Designing a minibinder against the Rho-binding antiterminator from Crenobacter

Target, the Crenobacter Rho-binding antiterminator: MAGENMARPLCCKNPVFQESTMSSTYRPVACDYYSELELTCLSRKRCAIHYHDDAGREFETLARITDLVTRDAQEFAVLDDGGEIRLDRLISVDGKRRADYGEE

Starting binder: QQQQQQQQSAKLLMRLAFRLLRKNYRDFLKLVQAFIKQNGIKGLRSEKFQQALQQFLNKHPLQKEYRKFSRKDRRRAVRKIAKLIYRVVKQQQ

Computed backbone of the complex, before any changes:
């Protein structure tokens, strides 16, 4: 019976909404990176966008960023294929890696 | 605390300026293309382009919040945006 106590996954595994709550914490991207995204949006350039999902799986798509929007204190890139990517999930856009930016 | 307010103010100003460019994309594109044709791509680094861009942003009355910023702050934002535009245009050369 010790396994039930040692299997403390009740809070981690059983919450049916764990994915949404864990992924809902948004950290704004660096201001200089946001400016790069604004410029990419303005250029209307179809570019490679590398990003990850809530589970950390990586994806790449070729798209134009048509808008940058804010909803519920979170920021998203709107793509011309209909998708949206929360900005903190971006790895790189047009070769501009988010991790390389941090100036405020 | 004052430094944080200045950083948030500069962030807001940059976002307002880019929004004005996006809402007026076709006219903005014509401005950049005409300027390049007349002065070359390197002309985008000039103060002449910065003045043209500032006049473009100041023309659009729907963004009264943008005009509430000081002339000095708006010039600083325009300088940053002009540098970004030059980088993108140069990479597409």
């Amino acid at each position: 019976m010790a396994g039930e106590n040692m299997a403390r996954p009740l809070c981690c595994k059983n919450p049916v909404f764990q994915e949404s709550t864990m992924s809902s914490t948004y950290r704004p991207v660096a201001c200089d990176y946001y400016s790069e995204l604004e410029l990419t949006c303005l250029s209307r350039k179809r570019c490679a966008i590398h990003y990850h999902d809530d589970a950390g799986r990586e994806f790449e798509t070729l798209a134009r960023i048509t808008d940058l929007v804010t909803r519920d204190a979170q920021e998203f890139a709107v793509l011309d294929d209909g998708g949206e990517i929360r900005l903190d999930r971006l790895i790189s856009v047009d070769g501009k890696r988010r991790a390389d930016y941090g100036e405020e | 605390q004052q430094q944080q307010q200045q950083q948030q103010s500069a962030k807001l100003l940059m976002r307002l300026a880019f929004r004005l460019l996006r809402k007026n994309y076709r006219d903005f594109l014509k401005l950049v293309q005409a300027f390049i044709k007349q002065n070359g791509i390197k002309g985008l680094r000039s103060e002449k382009f910065q003045q043209a861009l500032q006049q473009f942003l100041n023309k659009h009355p729907l963004q009264k919040e943008y005009r509430k910023f000081s002339r000095k702050d708006r010039r600083r934002a325009v300088r940053k945006i002009a540098k970004l535009i030059y980088r993108v245009v140069k990479q597409q050369q």

All structures and outcomes here are computed rather than measured, with the effect of each replacement inferred from a prediction of the interface.

1. R15N leaves the binder's predicted hold on the target looser than in the starting design, our first template. Arg15, in binder helix 1, rests against target Tyr34 and forms a salt bridge with target Glu75. Asparagine, shorter and uncharged, loses the bridge and only grazes Tyr34 and Glu38, and the binder shifts. Reach probably matters here.

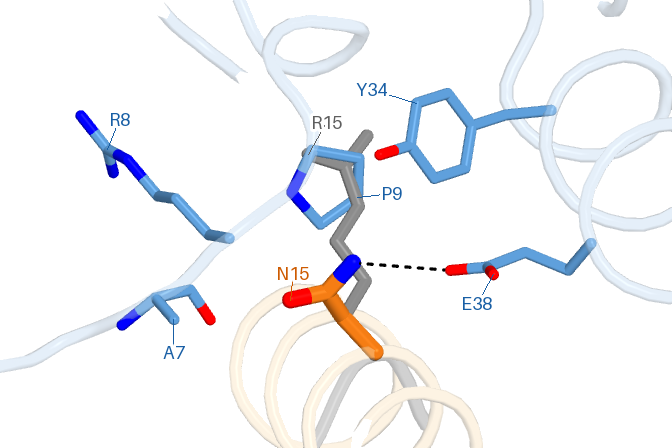
R15N, with the old binder laid onto the new pose: the old side chain is gray, the new one orange, and target residues, including Tyr34 and Glu38, blue. The close-ups each come from a single predicted structure, whose polar contacts are dashed; only those that persist from model to model count as bonds in the text.

2. F28I is predicted to weaken binding. Phe28, in binder helix 2, lies against target Leu42, whereas isoleucine finds no lasting contact and the pose changes. Both side chains are hydrophobic, so the likely difference is that the ring extends far enough to meet the leucine.

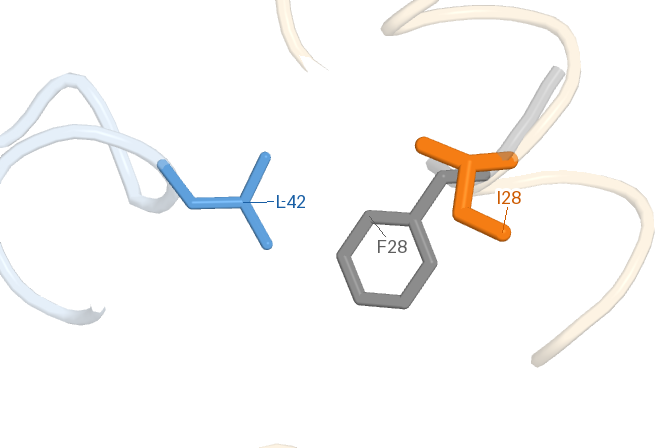
F28I beside target Leu42.

3. The L84F change seems to hurt in the model. Leu84, in binder helix 6, touches target Leu39. Phenylalanine keeps that contact and adds target Ser35 and Glu36, while binder Arg22 picks up target Leu42. The contacts do not explain the loss: touching more residues need not mean fitting better.

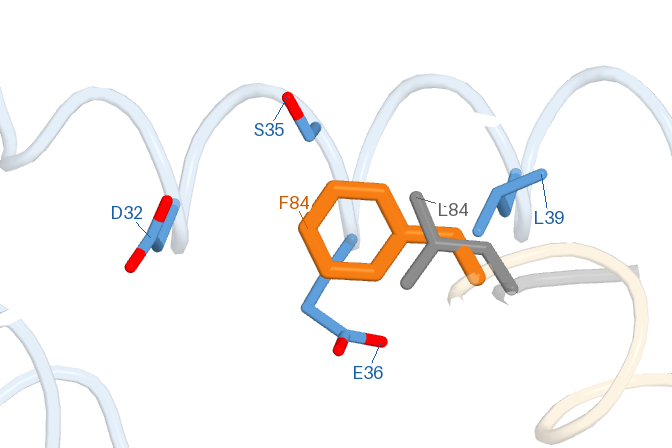
L84F with target Asp32, Ser35, Glu36 and Leu39.

4. For L84Y, the computed verdict is roughly neutral. Tyrosine keeps the leucine's contact with target Leu39 and adds target Ser35, and binder Arg22 again meets Leu42. Its hydroxyl may suit this partly polar patch better than a bare phenyl ring, but the template retains Leu84.

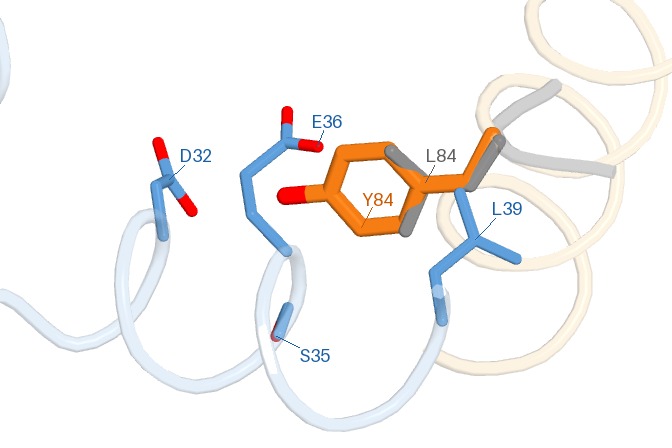
L84Y with target Asp32, Ser35, Glu36 and Leu39.

5. I85R loosens the predicted hold relative to the template. Ile85, in binder helix 6, only brushes target Leu39. With arginine, the model cannot place the binder reliably, so there are no new contacts to interpret. A long, charged side chain may be hard to accommodate beside that leucine.

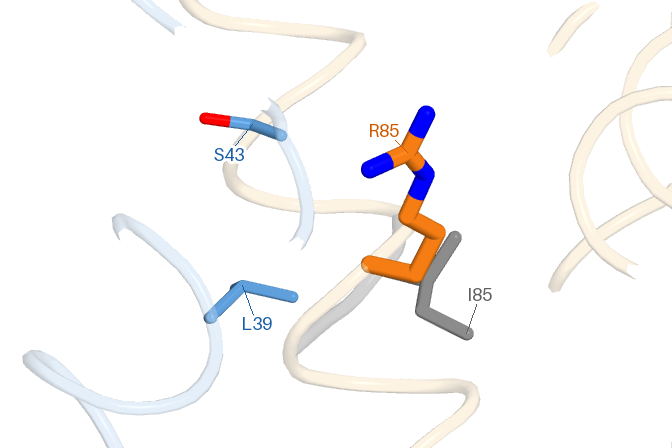
I85R, with the variant laid onto the earlier design's pose, near target Leu39 and Ser43.

6. In the computational screen, Q92R leaves binding about the same. Gln92, near the end of binder helix 6, has no stable partner in this template. Arginine makes a hydrogen bond to target Ser43, and binder Arg22 gains target Leu42. An exposed hydrogen bond competes with water, which may be why it adds no clear benefit. Gln92 stays.

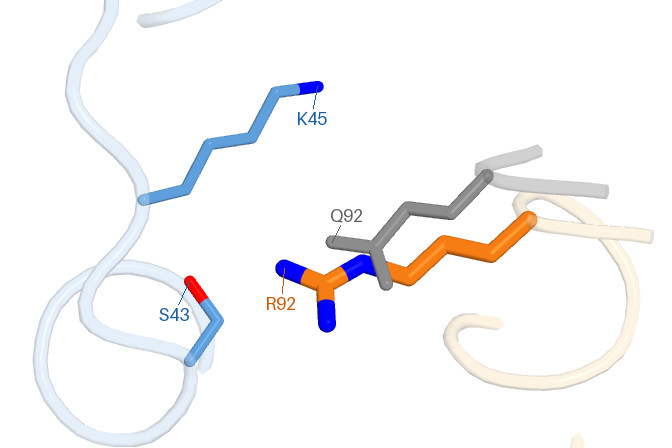
Q92R with target Ser43 and Lys45.

7. The F18I change seems to hurt badly in the prediction. Phe18, in binder helix 1, spans Glu38, Leu39 and Leu42 on a target helix. With isoleucine, no dependable binding arrangement emerges. We infer that the broad ring is an anchor, covering a surface that a smaller, branched side chain cannot.

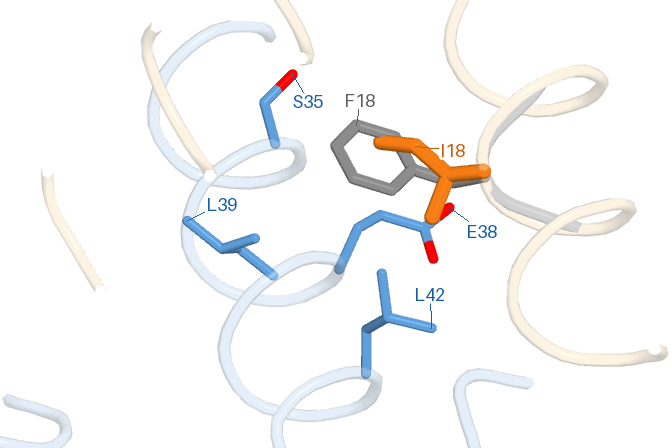
F18I, with the variant laid onto the earlier design's pose, beside target Ser35, Glu38, Leu39 and Leu42.

8. R15Q receives a computed verdict of little change. Glutamine gives up the salt bridge to target Glu75, but it still lies against target Tyr34 and now hydrogen-bonds to it. Binder Lys11 takes over the pairing with Glu75. One carbon longer than asparagine, glutamine apparently reaches far enough to preserve the tyrosine contact. The template keeps Arg15.

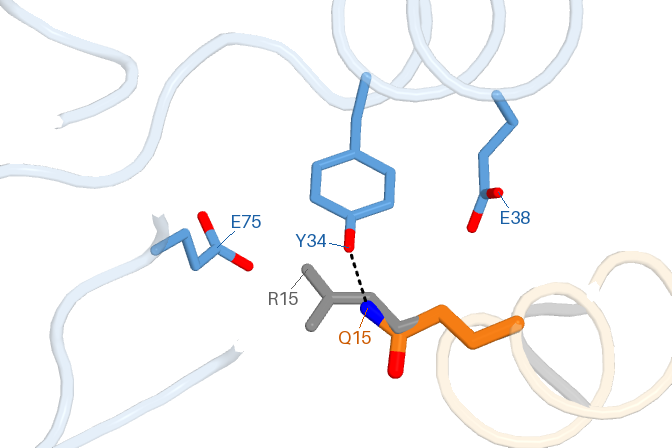
R15Q, with the old binder laid onto the new pose, among target Tyr34, Glu38 and Glu75.

9. I85N makes the modelled hold tighter. Asparagine settles against target Leu39, which isoleucine only skimmed. Binder Arg22, Val88 and Gln91 gain contacts with target Leu42, Glu36 and Lys96, respectively, while binder Leu84 eases off Leu39. A polar residue is an unexpected partner for leucine, so the benefit may come from a compact side chain letting helix 6 sit differently. This variant becomes the template.

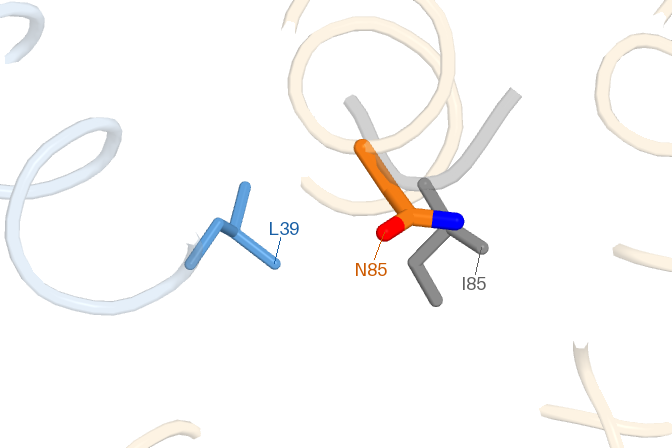
I85N beside target Leu39.

10. K80F is predicted to weaken binding greatly. In the current template, Lys80 of binder helix 6 forms a salt bridge with target Asp32. Phenylalanine cannot pair with that charge and makes only a glancing contact with target Ser35. Binder Leu84 gains Ser35 and Leu39, while Val88 loses target Glu36. The missing bridge is the likeliest cause.

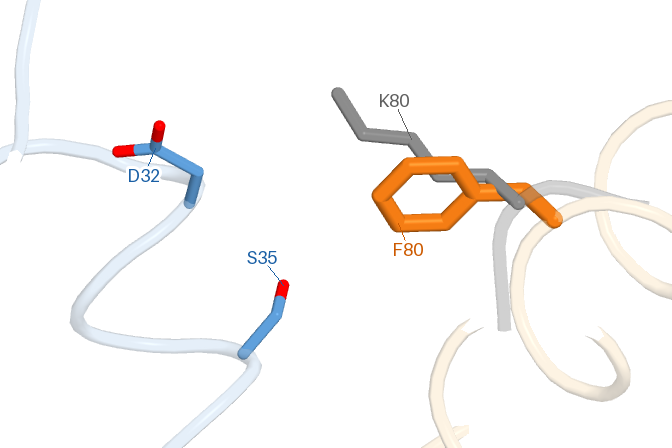
K80F with target Asp32 and Ser35.

11. The L84S change appears to hurt predicted binding. Binder Leu84 now sits only lightly against target Ser35, Glu36 and Leu39. Serine does contact Leu39, and binder Arg22 gains target Cys41, but three contacts disappear: binder Phe18 with Ser35, Asn85 with Leu39, and Val88 with Glu36. Leucine may help position its neighbors, though size alone cannot explain this site, since phenylalanine also fares worse.

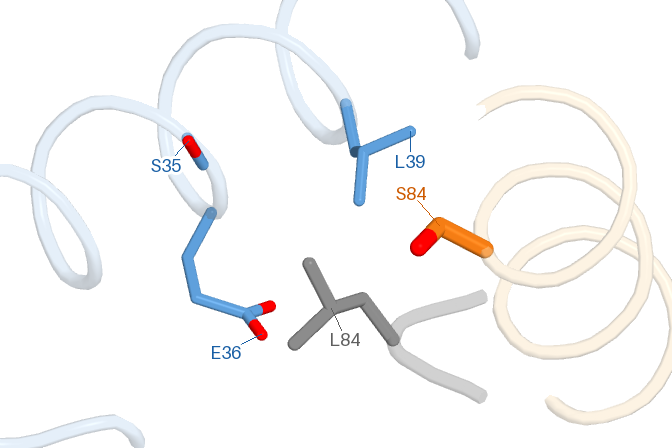
L84S with target Ser35, Glu36 and Leu39.

12. For Y25F, the computed verdict is a large loss. Tyr25, in binder helix 2, leans on Arg44 in a target loop. Phenylalanine keeps that contact and adds target Leu42, but the binder moves. Its Arg22 and Leu84 gain contacts, while Phe18, Asn85 and Val88 lose the same ones as with L84S. Only a hydroxyl is removed, suggesting that a polar tip matters, although no hydrogen bond from Tyr25 to the target is seen.

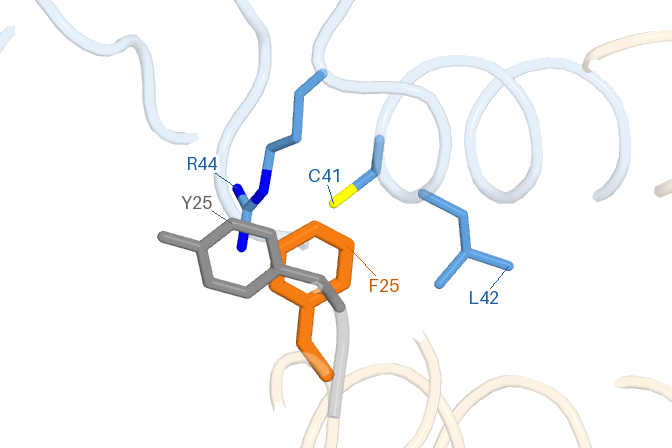
Y25F with target Cys41, Leu42 and Arg44.

13. Q92L leaves the predicted hold much looser. In this template, binder Gln92 hydrogen-bonds to target Ser43. Leucine cannot do so and scarcely reaches target Lys45. Binder Tyr25 and Leu84 gain contacts, but Asn85, Val88 and Gln91 lose theirs with target Leu39, Glu36 and Lys96. Since arginine was tolerated earlier, this position probably needs a polar side chain.

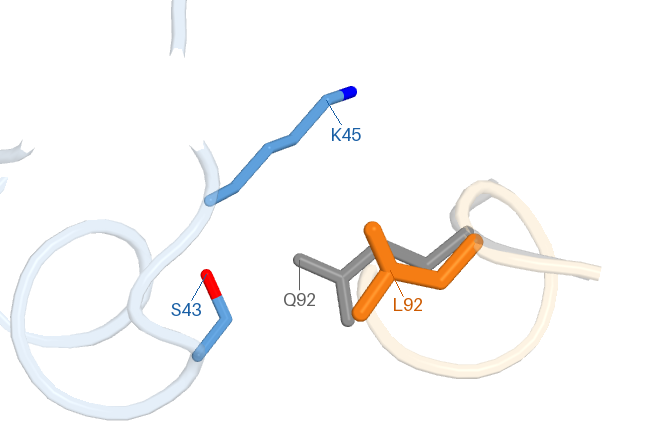
Q92L, with the old binder laid onto the new pose, near target Ser43 and Lys45.

14. F28I, now made in the Asn85 template, is predicted to weaken binding severely. The contact with target Leu42 again vanishes and the pose shifts. Binder Phe18 trades target Ser35 and Leu39 for Cys41 and Leu68, and binder Arg22 loses its salt bridge to target Glu38. A new hydrogen bond from binder Arg15 to target Tyr34 does not compensate. Phe28 seems to help keep the whole interface in register.

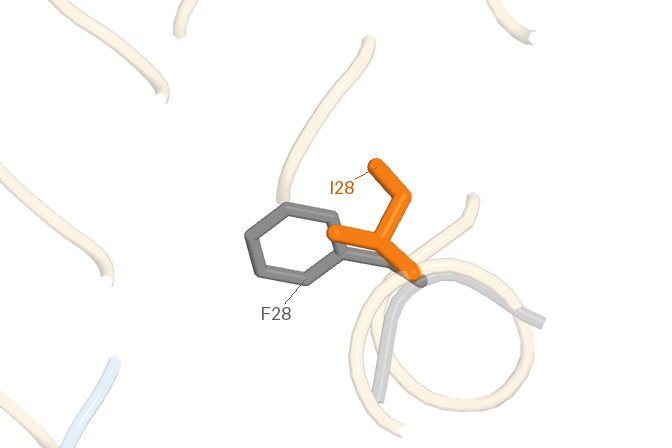
F28I, with the old binder laid onto the new pose and no target residue close enough to be drawn.

15. The Y25R change seems to help in the model. Arginine keeps the tyrosine's contact with target Arg44, lies along target Leu42, and hydrogen-bonds to that leucine's backbone. Two positive charges end up close together, but the new interactions apparently outweigh any repulsion. Together with Y25F, this points to a side chain with a nonpolar stem and a hydrogen-bonding tip. Arg25 joins Asn85 in the template.

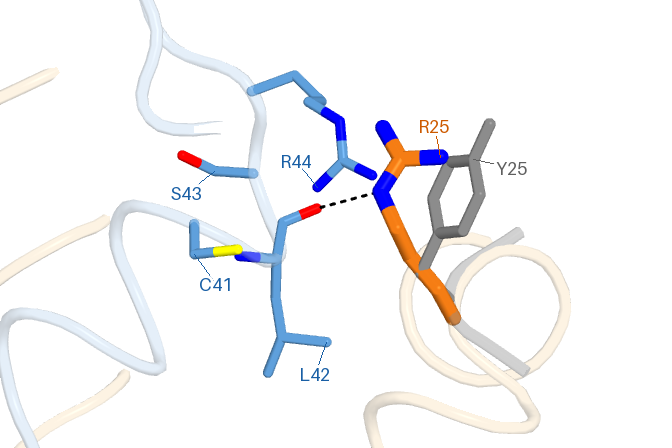
Y25R with target Cys41, Leu42, Ser43 and Arg44.

16. K80I receives a computed verdict of a loss. The binder's salt bridge to target Asp32 goes, and isoleucine makes no persistent contact in its place. Two differently shaped hydrophobic replacements have now fared worse here, supporting the inference that lysine's charge is what counts.

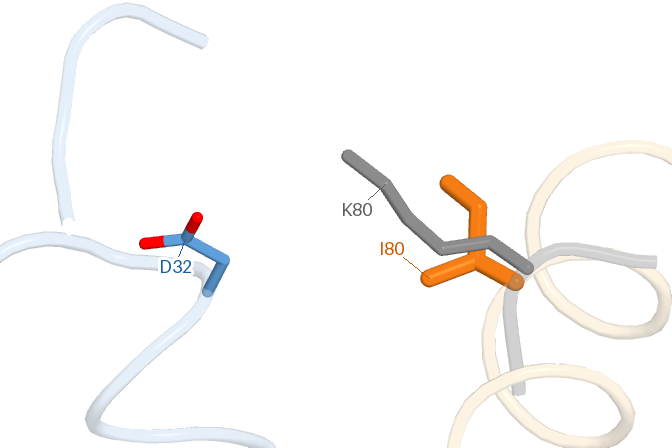
K80I near target Asp32.

17. R15E loosens the binder's modelled grip. Glutamate abandons target Tyr34 and Glu75, the latter now a like charge, and instead touches target Arg8 and Pro9, forming a salt bridge with Arg8. Binder Phe18 also loses target Leu42, and binder Arg22 loses a hydrogen bond to the backbone of target Leu68. The new bridge seems a poor exchange for these contacts.

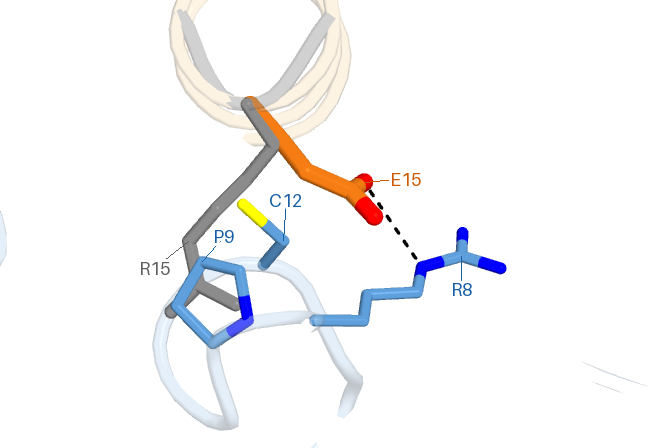
R15E, with the old binder laid onto the new pose, near target Arg8, Pro9 and Cys12.

18. V88F is predicted to strengthen binding. Val88, in binder helix 6, touches only target Leu39 in this template, whereas phenylalanine covers Leu39, Thr40 and Ser43. Binder Gln92 gains a hydrogen bond to target Lys45, although Leu84 loses target Glu36 and Gln91 loses a hydrogen bond to the backbone of target Asp94. The ring probably fills space that valine leaves open. Phe88 enters the template.

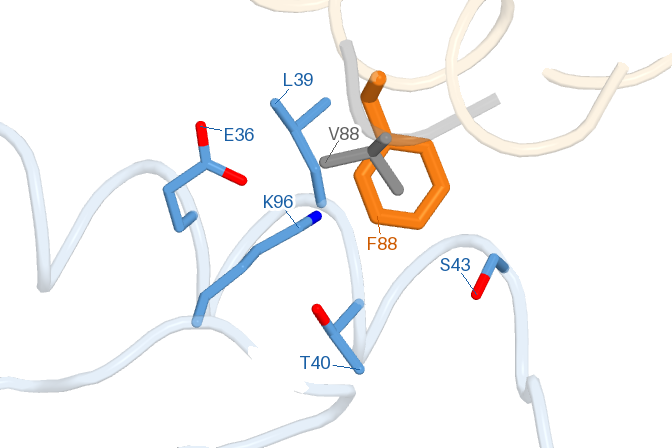
V88F with target Glu36, Leu39, Thr40, Ser43 and Lys96.

19. The R15F change seems to hurt the predicted interface. Phenylalanine leaves target Tyr34 and Glu75 for target Ala7, Arg8 and Pro9, and binder Leu12 also meets Arg8. As with glutamate, contacts near the target's N-terminus do not appear to make up the difference. All three replacements that let go of Tyr34 fare worse, so Arg15 stays.

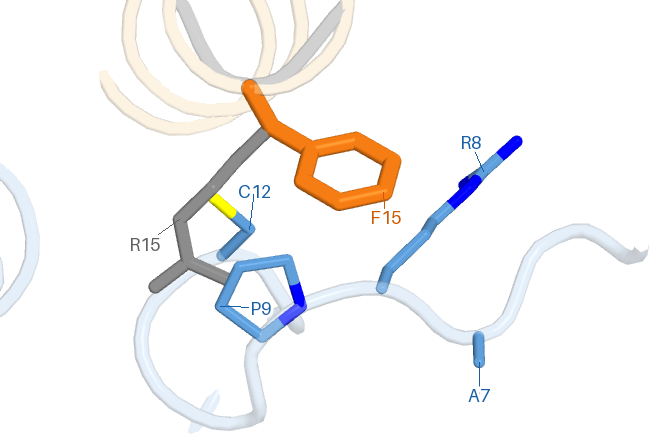
R15F, with the old binder laid onto the new pose, near target Ala7, Arg8, Pro9 and Cys12.

The best design overall carries Y25R+I85N+V88F. It is predicted to bind far better than the starting design, and its interface is modelled with confidence.

Final binder: QQQQQQQQSAKLLMRLAFRLLRKNRRDFLKLVQAFIKQNGIKGLRSEKFQQALQQFLNKHPLQKEYRKFSRKDRRRAVRKIAKLNYRFVKQQQ

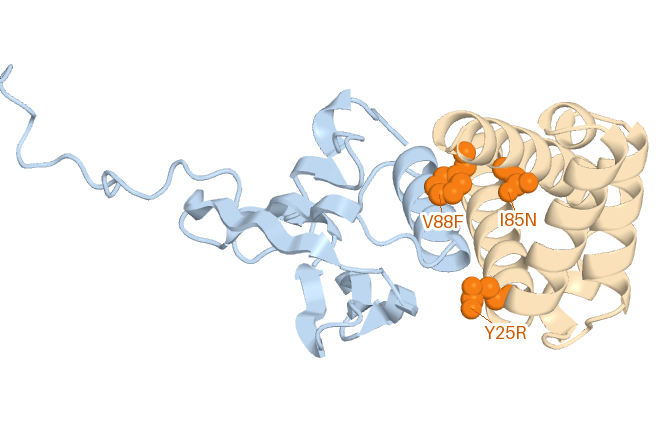
The whole final complex, with the target pale blue, the binder pale orange, and side chains that differ from the start as orange spheres.

What does this target want from a binder? The predictions favor covering its helical patch around Leu39 and Leu42 with aromatic rings. Binder Phe18 spans both leucines, Phe28 meets Leu42, and Phe88 extends from Leu39 to Thr40 and Ser43. Binder Leu21 also touches Leu42, though it was never varied.

Around this core, the predictions favor polar side chains that reach specific partners. Binder position 15 needs to stay on target Tyr34, as arginine and glutamine do, with Arg15 or Lys11 pairing with target Glu75. Position 25 does best with arginine bonding to the backbone of target Leu42. Binder Lys80 supplies a positive charge for target Asp32, and binder Arg22, also never varied, pairs with target Glu38 and Asp67. Position 85 favors compact asparagine, position 84 accepts leucine or tyrosine, and position 92 suits a hydrogen-bonding residue near target Ser43 and Lys45.

The replacements to avoid in the binder, by the same predictions, are isoleucine at 18 or 28, hydrophobic residues at 80 or 92, phenylalanine at 25, phenylalanine or serine at 84, arginine at 85, and anything at 15 that gives up the contact with target Tyr34.